Scientist: The target is acyl-CoA-binding domain-containing protein 2 from Oryza sativa subsp. japonica: MGLQEEFEEFAEKAKTLPDTISNEDKLLLYGLYKQATVGPVTTGRPGIFNLKDRYKWDAWKAVEGKSKEEAMADYITKVKQLLEEASASTS

The starting antibody Fv, numbered sequentially along each chain, is: VH: EVQLVQSGAEVKKPGASVKVSCKASGYTFTDYDIHWVRQAPGQGLEWIGGIEPDLSLLIYRRKFQGRVTMTADTSTSTVYMELSSLRSEDTAVYYCARALDTPFDYWGQGTLVTVSS VL: DVQVTQSPSSLSASVGDRVTITCRSSQSLSDSSGNNYVSWYLHKPGKAPQLLIYETSKRASGVPDRFSGSGSGTDFTLTISSLQPEDFATYYCMQDDINSITFGQGTKVEIK

Folding the sequences together gives this model.
Amino acid sequence: MGLQEEFEEFAEKAKTLPDTISNEDKLLLYGLYKQATVGPVTTGRPGIFNLKDRYKWDAWKAVEGKSKEEAMADYITKVKQLLEEASASTS
Amino acid sequence: EVQLVQSGAEVKKPGASVKVSCKASGYTFTDYDIHWVRQAPGQGLEWIGGIEPDLSLLIYRRKFQGRVTMTADTSTSTVYMELSSLRSEDTAVYYCARALDTPFDYWGQGTLVTVSS
Amino acid sequence: DVQVTQSPSSLSASVGDRVTITCRSSQSLSDSSGNNYVSWYLHKPGKAPQLLIYETSKRASGVPDRFSGSGSGTDFTLTISSLQPEDFATYYCMQDDINSITFGQGTKVEIK
Repeated sequence: MGLQEEFEEFAEKAKTLPDTISNEDKLLLYGLYKQATVGPVTTGRPGIFNLKDRYKWDAWKAVEGKSKEEAMADYITKVKQLLEEASASTS
Repeated sequence: EVQLVQSGAEVKKPGASVKVSCKASGYTFTDYDIHWVRQAPGQGLEWIGGIEPDLSLLIYRRKFQGRVTMTADTSTSTVYMELSSLRSEDTAVYYCARALDTPFDYWGQGTLVTVSS
Repeated sequence: DVQVTQSPSSLSASVGDRVTITCRSSQSLSDSSGNNYVSWYLHKPGKAPQLLIYETSKRASGVPDRFSGSGSGTDFTLTISSLQPEDFATYYCMQDDINSITFGQGTKVEIK
């Protein structure tokens, strides 16, 4: 299975993650997903009045140094980790 | 129709705490930040801080750090602002306002908090 | 912190007058990406503030064409091209920089 195909598979699987995963992990997945699908952030940082988009932007900015392929690989690894953790907590 | 409805006026003594509520309706609560702005008698508007209610992301103006706590209850679409160690200088009308791409496009009606001995 | 000063603090005007209010910051508000987060609000006693202008020059939904905003760097203006009876109020600029949100001290527009 190619990297792109595996990335798409785990993006679908990420939808099954529980809402109880940490905010840090949610934002990391968001940033990696954007880097993997769009590339580096090109917009300016949102103002303080828009905290929602500001935190998302910061998460995307934090991973801008990764290639799209690196971001895909890291995204897959992180989703696998979170799925294993969710599985362990239900057993 | 977008509405932000705040709790009623409060009278407090110095050193007490106050908790003001802001109930949102007419839009998806978790899509927008809620910020708090106050106006003391004879003074201008002063920003206190804000909360993003989906992830409970917070920012407080440095002046209020340590005295203010903002929380959100998504089940009731309500944000709370608690201000502790009240002083007479905290006497003001407190407003909540929502924001996303547009800053503070809708505001609550205001809550008068009076701090007096 | 960025300091924000409005001028004038108050003015008297008649219906139909052109009114200009300025907002000056202690340092440039342009960020490295060129964003200008300056907005203007109308506030009447006993009512909540109302957004008029955001991002320096964009009118908020439902705001009449007589309101316009402009500026760059440290100097920003709100202009009311032909003052109407409902425009007698206090006006605030708001500046969002990297570290804080700051309102100007306000400009009271009174009937002459």

Every structure and binding outcome here comes from prediction rather than measurement.

With H: and L: marking the heavy and light chains, and target residues unprefixed, what does L:S100→Y in CDR-L3 do?

Colleague: It is computed to be unfavorable. Tyrosine only grazes I48, as serine does. CDR-L1 gains contacts with T43, G44 and R45, but H:F104 loses its packing on F49, which may matter more.

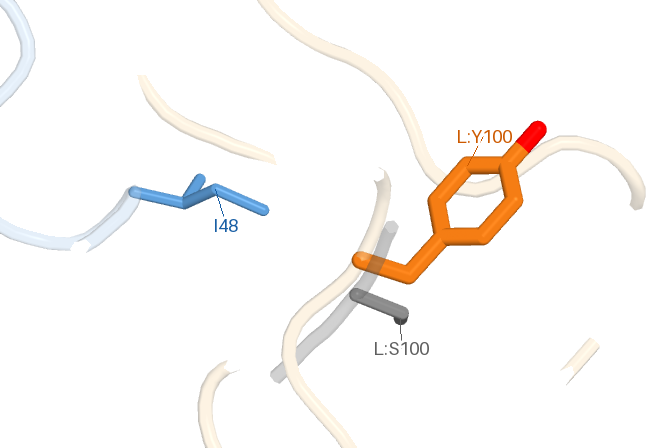
L:S100→Y beside target I48, with the old side chain gray, the new one orange and the target blue. Only one of the repeated predictions is pictured each time, with dashes for its possible hydrogen bonds; the text follows the consensus of the predictions, so the two can differ.

Scientist: What about L:I98→G in the same loop?

Colleague: That is computed to be favorable, so it becomes the parent, the design we build on. The backbone hydrogen bond to R54 persists, so contacts don't explain the gain. Glycine may let the loop settle more easily.

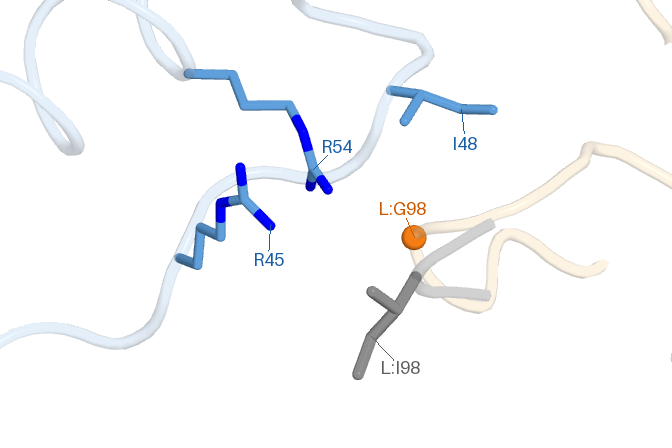
L:I98→G with target R45, I48 and R54.

Scientist: Suppose we combine H:E52→D and H:L55→E in CDR-H2, H:D101→E in CDR-H3 and L:N99→D in CDR-L3?

Colleague: Together they are computed to be unfavorable. H:D52 keeps the salt bridge to K52 but no longer packs against L51. H:E55 trades a backbone hydrogen bond to N23 for a salt bridge with K26. H:E101 remains near the like-charged D53, and L:D99 still just brushes I48. This step cannot single out a cause.

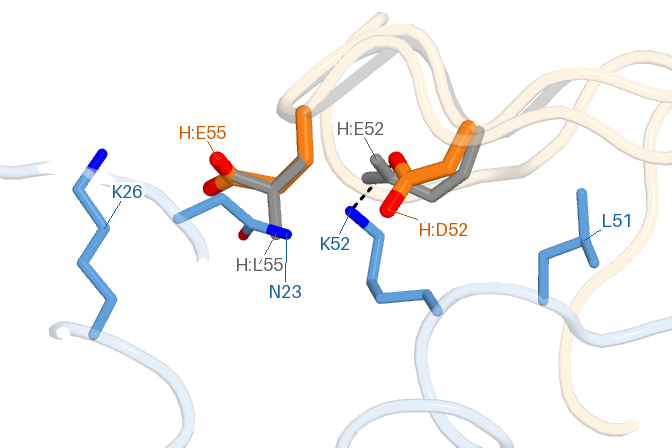
H:E52→D and H:L55→E with target N23, K26, L51 and K52.

Scientist: And L:D96→F in CDR-L3?

Colleague: The substitution is computed to be unfavorable. Phenylalanine still lies against G47, I48 and F49, but cannot make aspartate's hydrogen bonds to the I48 and F49 backbone. H:H35 also loses its bond to F49, suggesting poorer anchoring of this target loop.

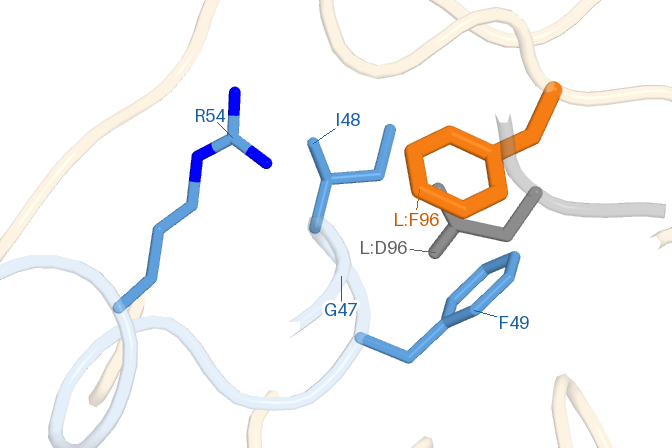
L:D96→F with target G47, I48, F49 and R54.

Scientist: How do H:L55→E, H:D101→E, H:F104→L and L:D96→L fare together?

Colleague: This step is computed to be unfavorable. H:E55 pairs with K26, H:E101 leaves D53, and H:L104 in CDR-H3 maintains contact with F49. L:L96 rests against I48 and F49 without the hydrogen bonds to their backbone, a possible cost.

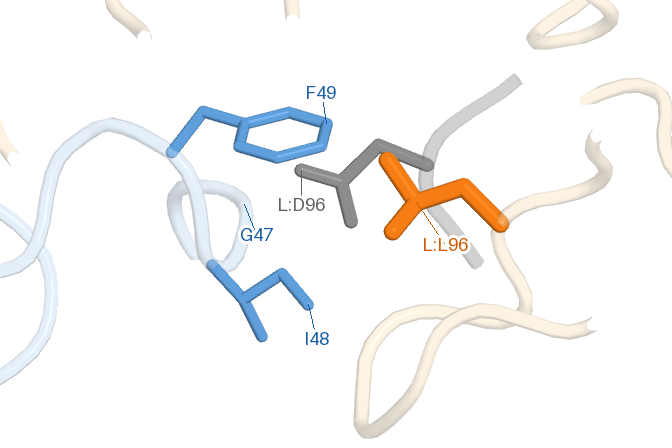
L:D96→L with target G47, I48 and F49.

Scientist: What does H:E52→D do alone?

Colleague: It is computed to be unfavorable, though with some doubt. The K52 salt bridge survives, but contact with L51 goes. Glutamate's extra methylene probably lets it serve both neighbors.

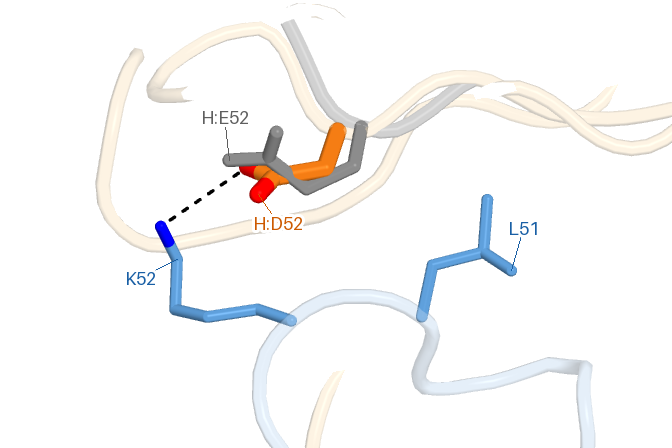
H:E52→D with target L51 and K52.

Scientist: And L:D96→L alone?

Colleague: Against this parent, it is computed to be unfavorable. Leucine touches only I48, giving up packing with G47 and F49 as well as the backbone hydrogen bonds. Its hydrophobic contact apparently doesn't repay those losses.

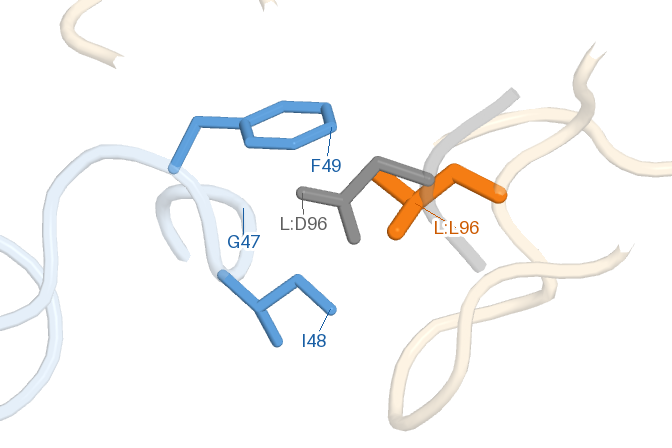
L:D96→L beside target G47, I48 and F49.

Scientist: What happens with H:D101→E, H:F104→L, L:N99→D and L:I101→A, across both CDR3 loops?

Colleague: The set is computed to be favorable and becomes the parent. H:E101 has no persistent target contact, which may relieve repulsion from D53, and L:D99 edges toward the positive R45 and R54. The smaller H:L104 and L:A101 both still meet F49, though alanine lets go of I48. Framework H:W47 gains contact with F49, and H:H35 moves its hydrogen bond from the backbone of F49 to that of I48. The target loop seems to reseat, but no single substitution can take the credit.

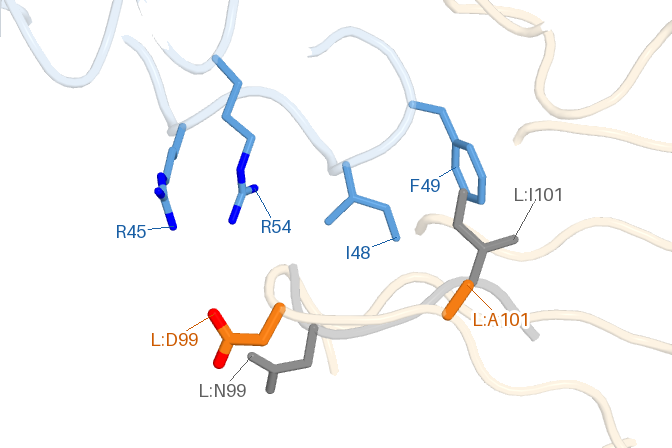
L:I101→A and L:N99→D with target R45, I48, F49 and R54.

Scientist: How about H:L57→Y in CDR-H2, H:A99→K and H:L100→Y in CDR-H3, and L:S32→H in CDR-L1?

Colleague: They are computed to be strongly unfavorable. H:Y57 adds a hydrogen bond to D58, and L:H32 bonds to the backbone of R45 instead of G44, but H:Y100 loses N50. H:K99 bonds to the F49 backbone while placing a long, charged side chain where alanine meets that residue. Crowding or charge burial is plausible, though not isolated.

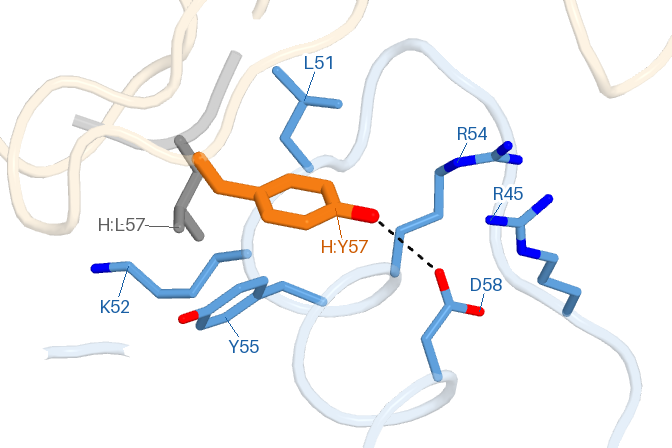
H:L57→Y with target residues including L51, K52, Y55 and D58.

Scientist: What does L:D96→L do in the current parent?

Colleague: Here it is computed to be slightly favorable, and it is carried forward. Aspartate in this parent already lacks the bond to F49, so replacing it may cost less. Leucine gives up G47 and the I48 hydrogen bond but packs against I48 and F49, while L:D99 gains salt bridges with R45 and R54. The same substitution can change sign when its surroundings change.

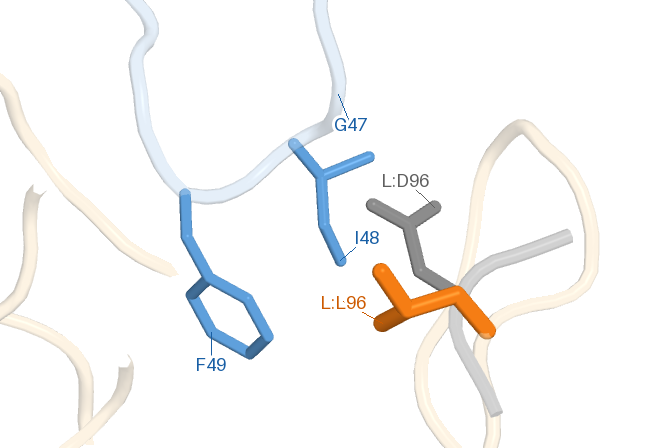
L:D96→L near target G47, I48 and F49.

Scientist: And H:L55→E by itself?

Colleague: It is computed to be neutral, so the parent stays. A salt bridge to K26 replaces the backbone hydrogen bond to N23, perhaps an even trade.

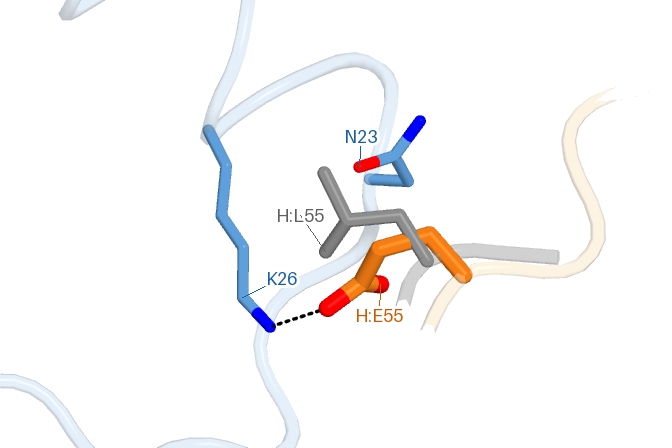
H:L55→E with target N23 and K26.

Scientist: What about H:D33→W in CDR-H1?

Colleague: That is computed to be unfavorable by a wide margin. Aspartate hydrogen-bonds to the backbone of N50 and L51 and nestles against L51. With tryptophan, the complex has no reliably predicted arrangement, so the new contacts are unknown. The bulky ring presumably cannot fit this polar site.

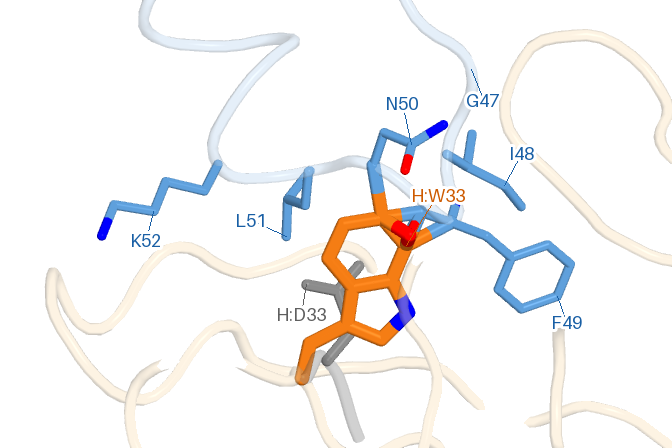
H:D33→W with the target stretch from G47 to K52.

Scientist: Suppose we make H:H35→Y in CDR-H1, H:I51→V and H:S56→H in CDR-H2, and L:S100→I?

Colleague: The combination is computed to be strongly unfavorable. H:Y35 retains the contacts with I48 and F49, H:V51 and L:I100 stay marginal, and H:H56 loses a faint touch on N23. Elsewhere, N50 loses its hydrogen bond from H:D33 and its packing with H:L100, though it gains a bond from H:E101, now near D53 again. These shifts may contribute, but don't clearly explain so large a drop.

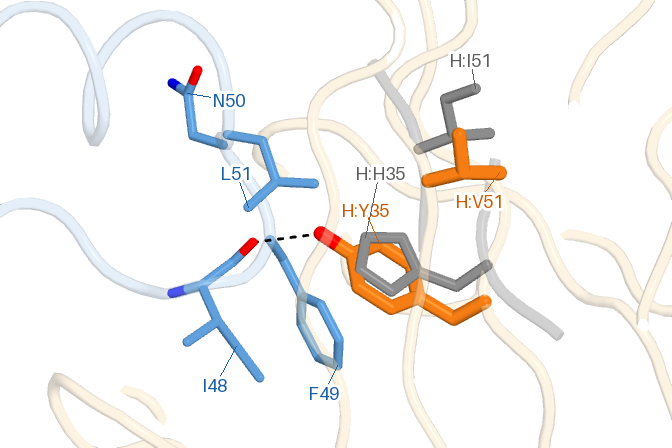
H:H35→Y and H:I51→V with target I48, F49, N50 and L51.

Scientist: How does H:L57→R fare?

Colleague: It is computed to be unfavorable. Arginine keeps Y55 but loses L51, and the salt bridge from H:E52 to K52 and the bond from L:G98 to R54 disappear. A positive charge may suit this hydrophobic patch near K52 poorly.

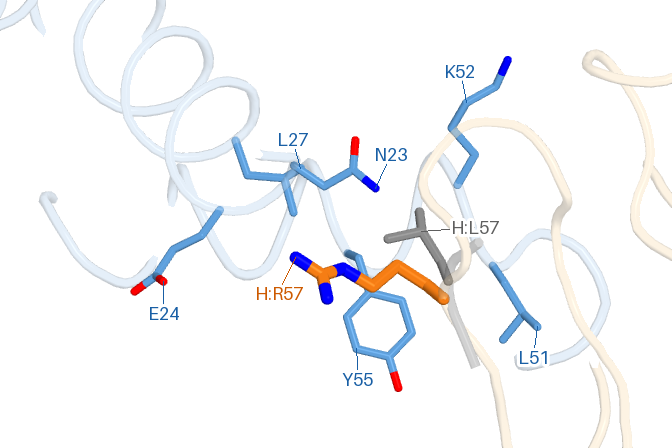
H:L57→R with target residues including L51, K52 and Y55.

Scientist: And H:L57→Y?

Colleague: Tyrosine is computed to be neutral, so leucine stays. It preserves packing with L51 and Y55 and adds L27 and K52, while H:L100 loses N50. Covering both L51 and Y55 seems to be enough here.

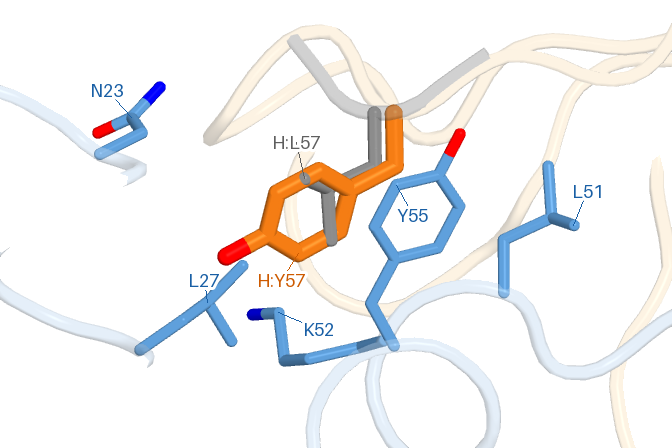
H:L57→Y with target N23, L27, L51, K52 and Y55.

Scientist: What about H:T30→D, H:L58→V and H:L100→F, across the heavy CDRs, with L:L96→M?

Colleague: This step is computed to make little difference and is not kept. H:D30 remains at the fringe of K52, and H:V58 keeps its backbone bond to Y55. H:F100 still meets N50, and L:M96 still covers I48 and F49. The replacements appear to do the same jobs.

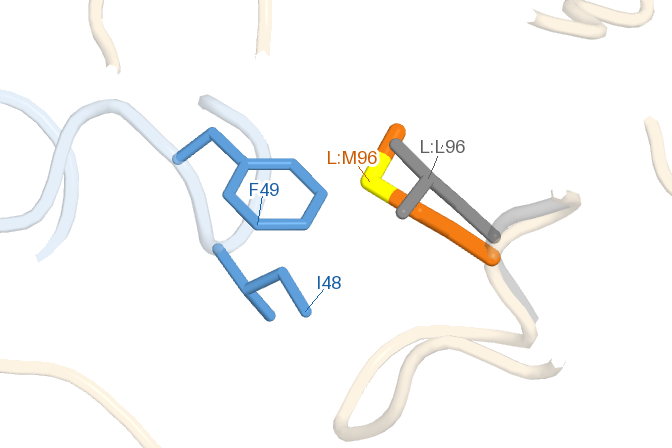
L:L96→M with target I48 and F49.

Scientist: And H:D54→W in CDR-H2?

Colleague: It is computed to be neutral, leaving the parent unchanged. Tryptophan only skims K52, losing the salt bridge and packing. New hydrogen bonds from H:T30 to K52 and from L:S33 to G44 may compensate.

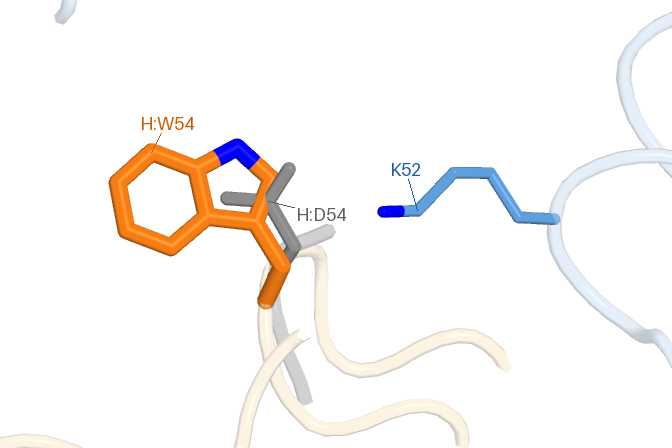
H:D54→W with target K52.

Scientist: Which design comes out best overall?

Colleague: The one carrying H:D101→E, H:F104→L, L:D96→L, L:I98→G, L:N99→D and L:I101→A. It is predicted to bind far better than the start, with a confidently modelled interface: VH: EVQLVQSGAEVKKPGASVKVSCKASGYTFTDYDIHWVRQAPGQGLEWIGGIEPDLSLLIYRRKFQGRVTMTADTSTSTVYMELSSLRSEDTAVYYCARALETPLDYWGQGTLVTVSS VL: DVQVTQSPSSLSASVGDRVTITCRSSQSLSDSSGNNYVSWYLHKPGKAPQLLIYETSKRASGVPDRFSGSGSGTDFTLTISSLQPEDFATYYCMQLDGDSATFGQGTKVEIK

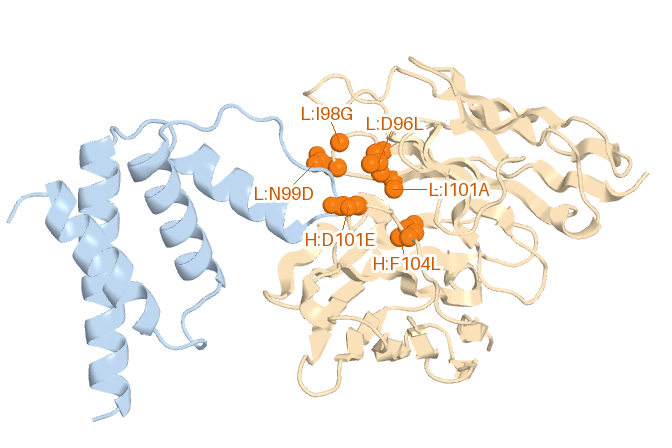
The final complex, with the target pale blue, the binder pale orange and side chains that differ from the start as orange spheres.

Scientist: So what does this target want from a binder?

Colleague: The predictions favor a hydrophobic cradle for I48 and F49, built from H:W47, H:I59, H:A99, H:P103, H:L104, L:M94, L:L96 and L:A101, with H:D33 and H:H35 hydrogen-bonding to the target backbone. Leucine at L:96 is favored only after the combined CDR3 changes; before them, aspartate does better.

Around that core, they favor glycine at L:98, leucine or tyrosine at H:57 covering L51 and Y55, and probably glutamate at H:52 reaching L51 and K52. The best design also sets L:D99 against R45 and R54 and keeps H:E101 clear of D53. Salt bridges from H:54 and H:55 appear optional. The predictions argue against tryptophan at H:33, arginine at H:57, tyrosine at L:100 and, less certainly, extra bulk or positive charge against F49.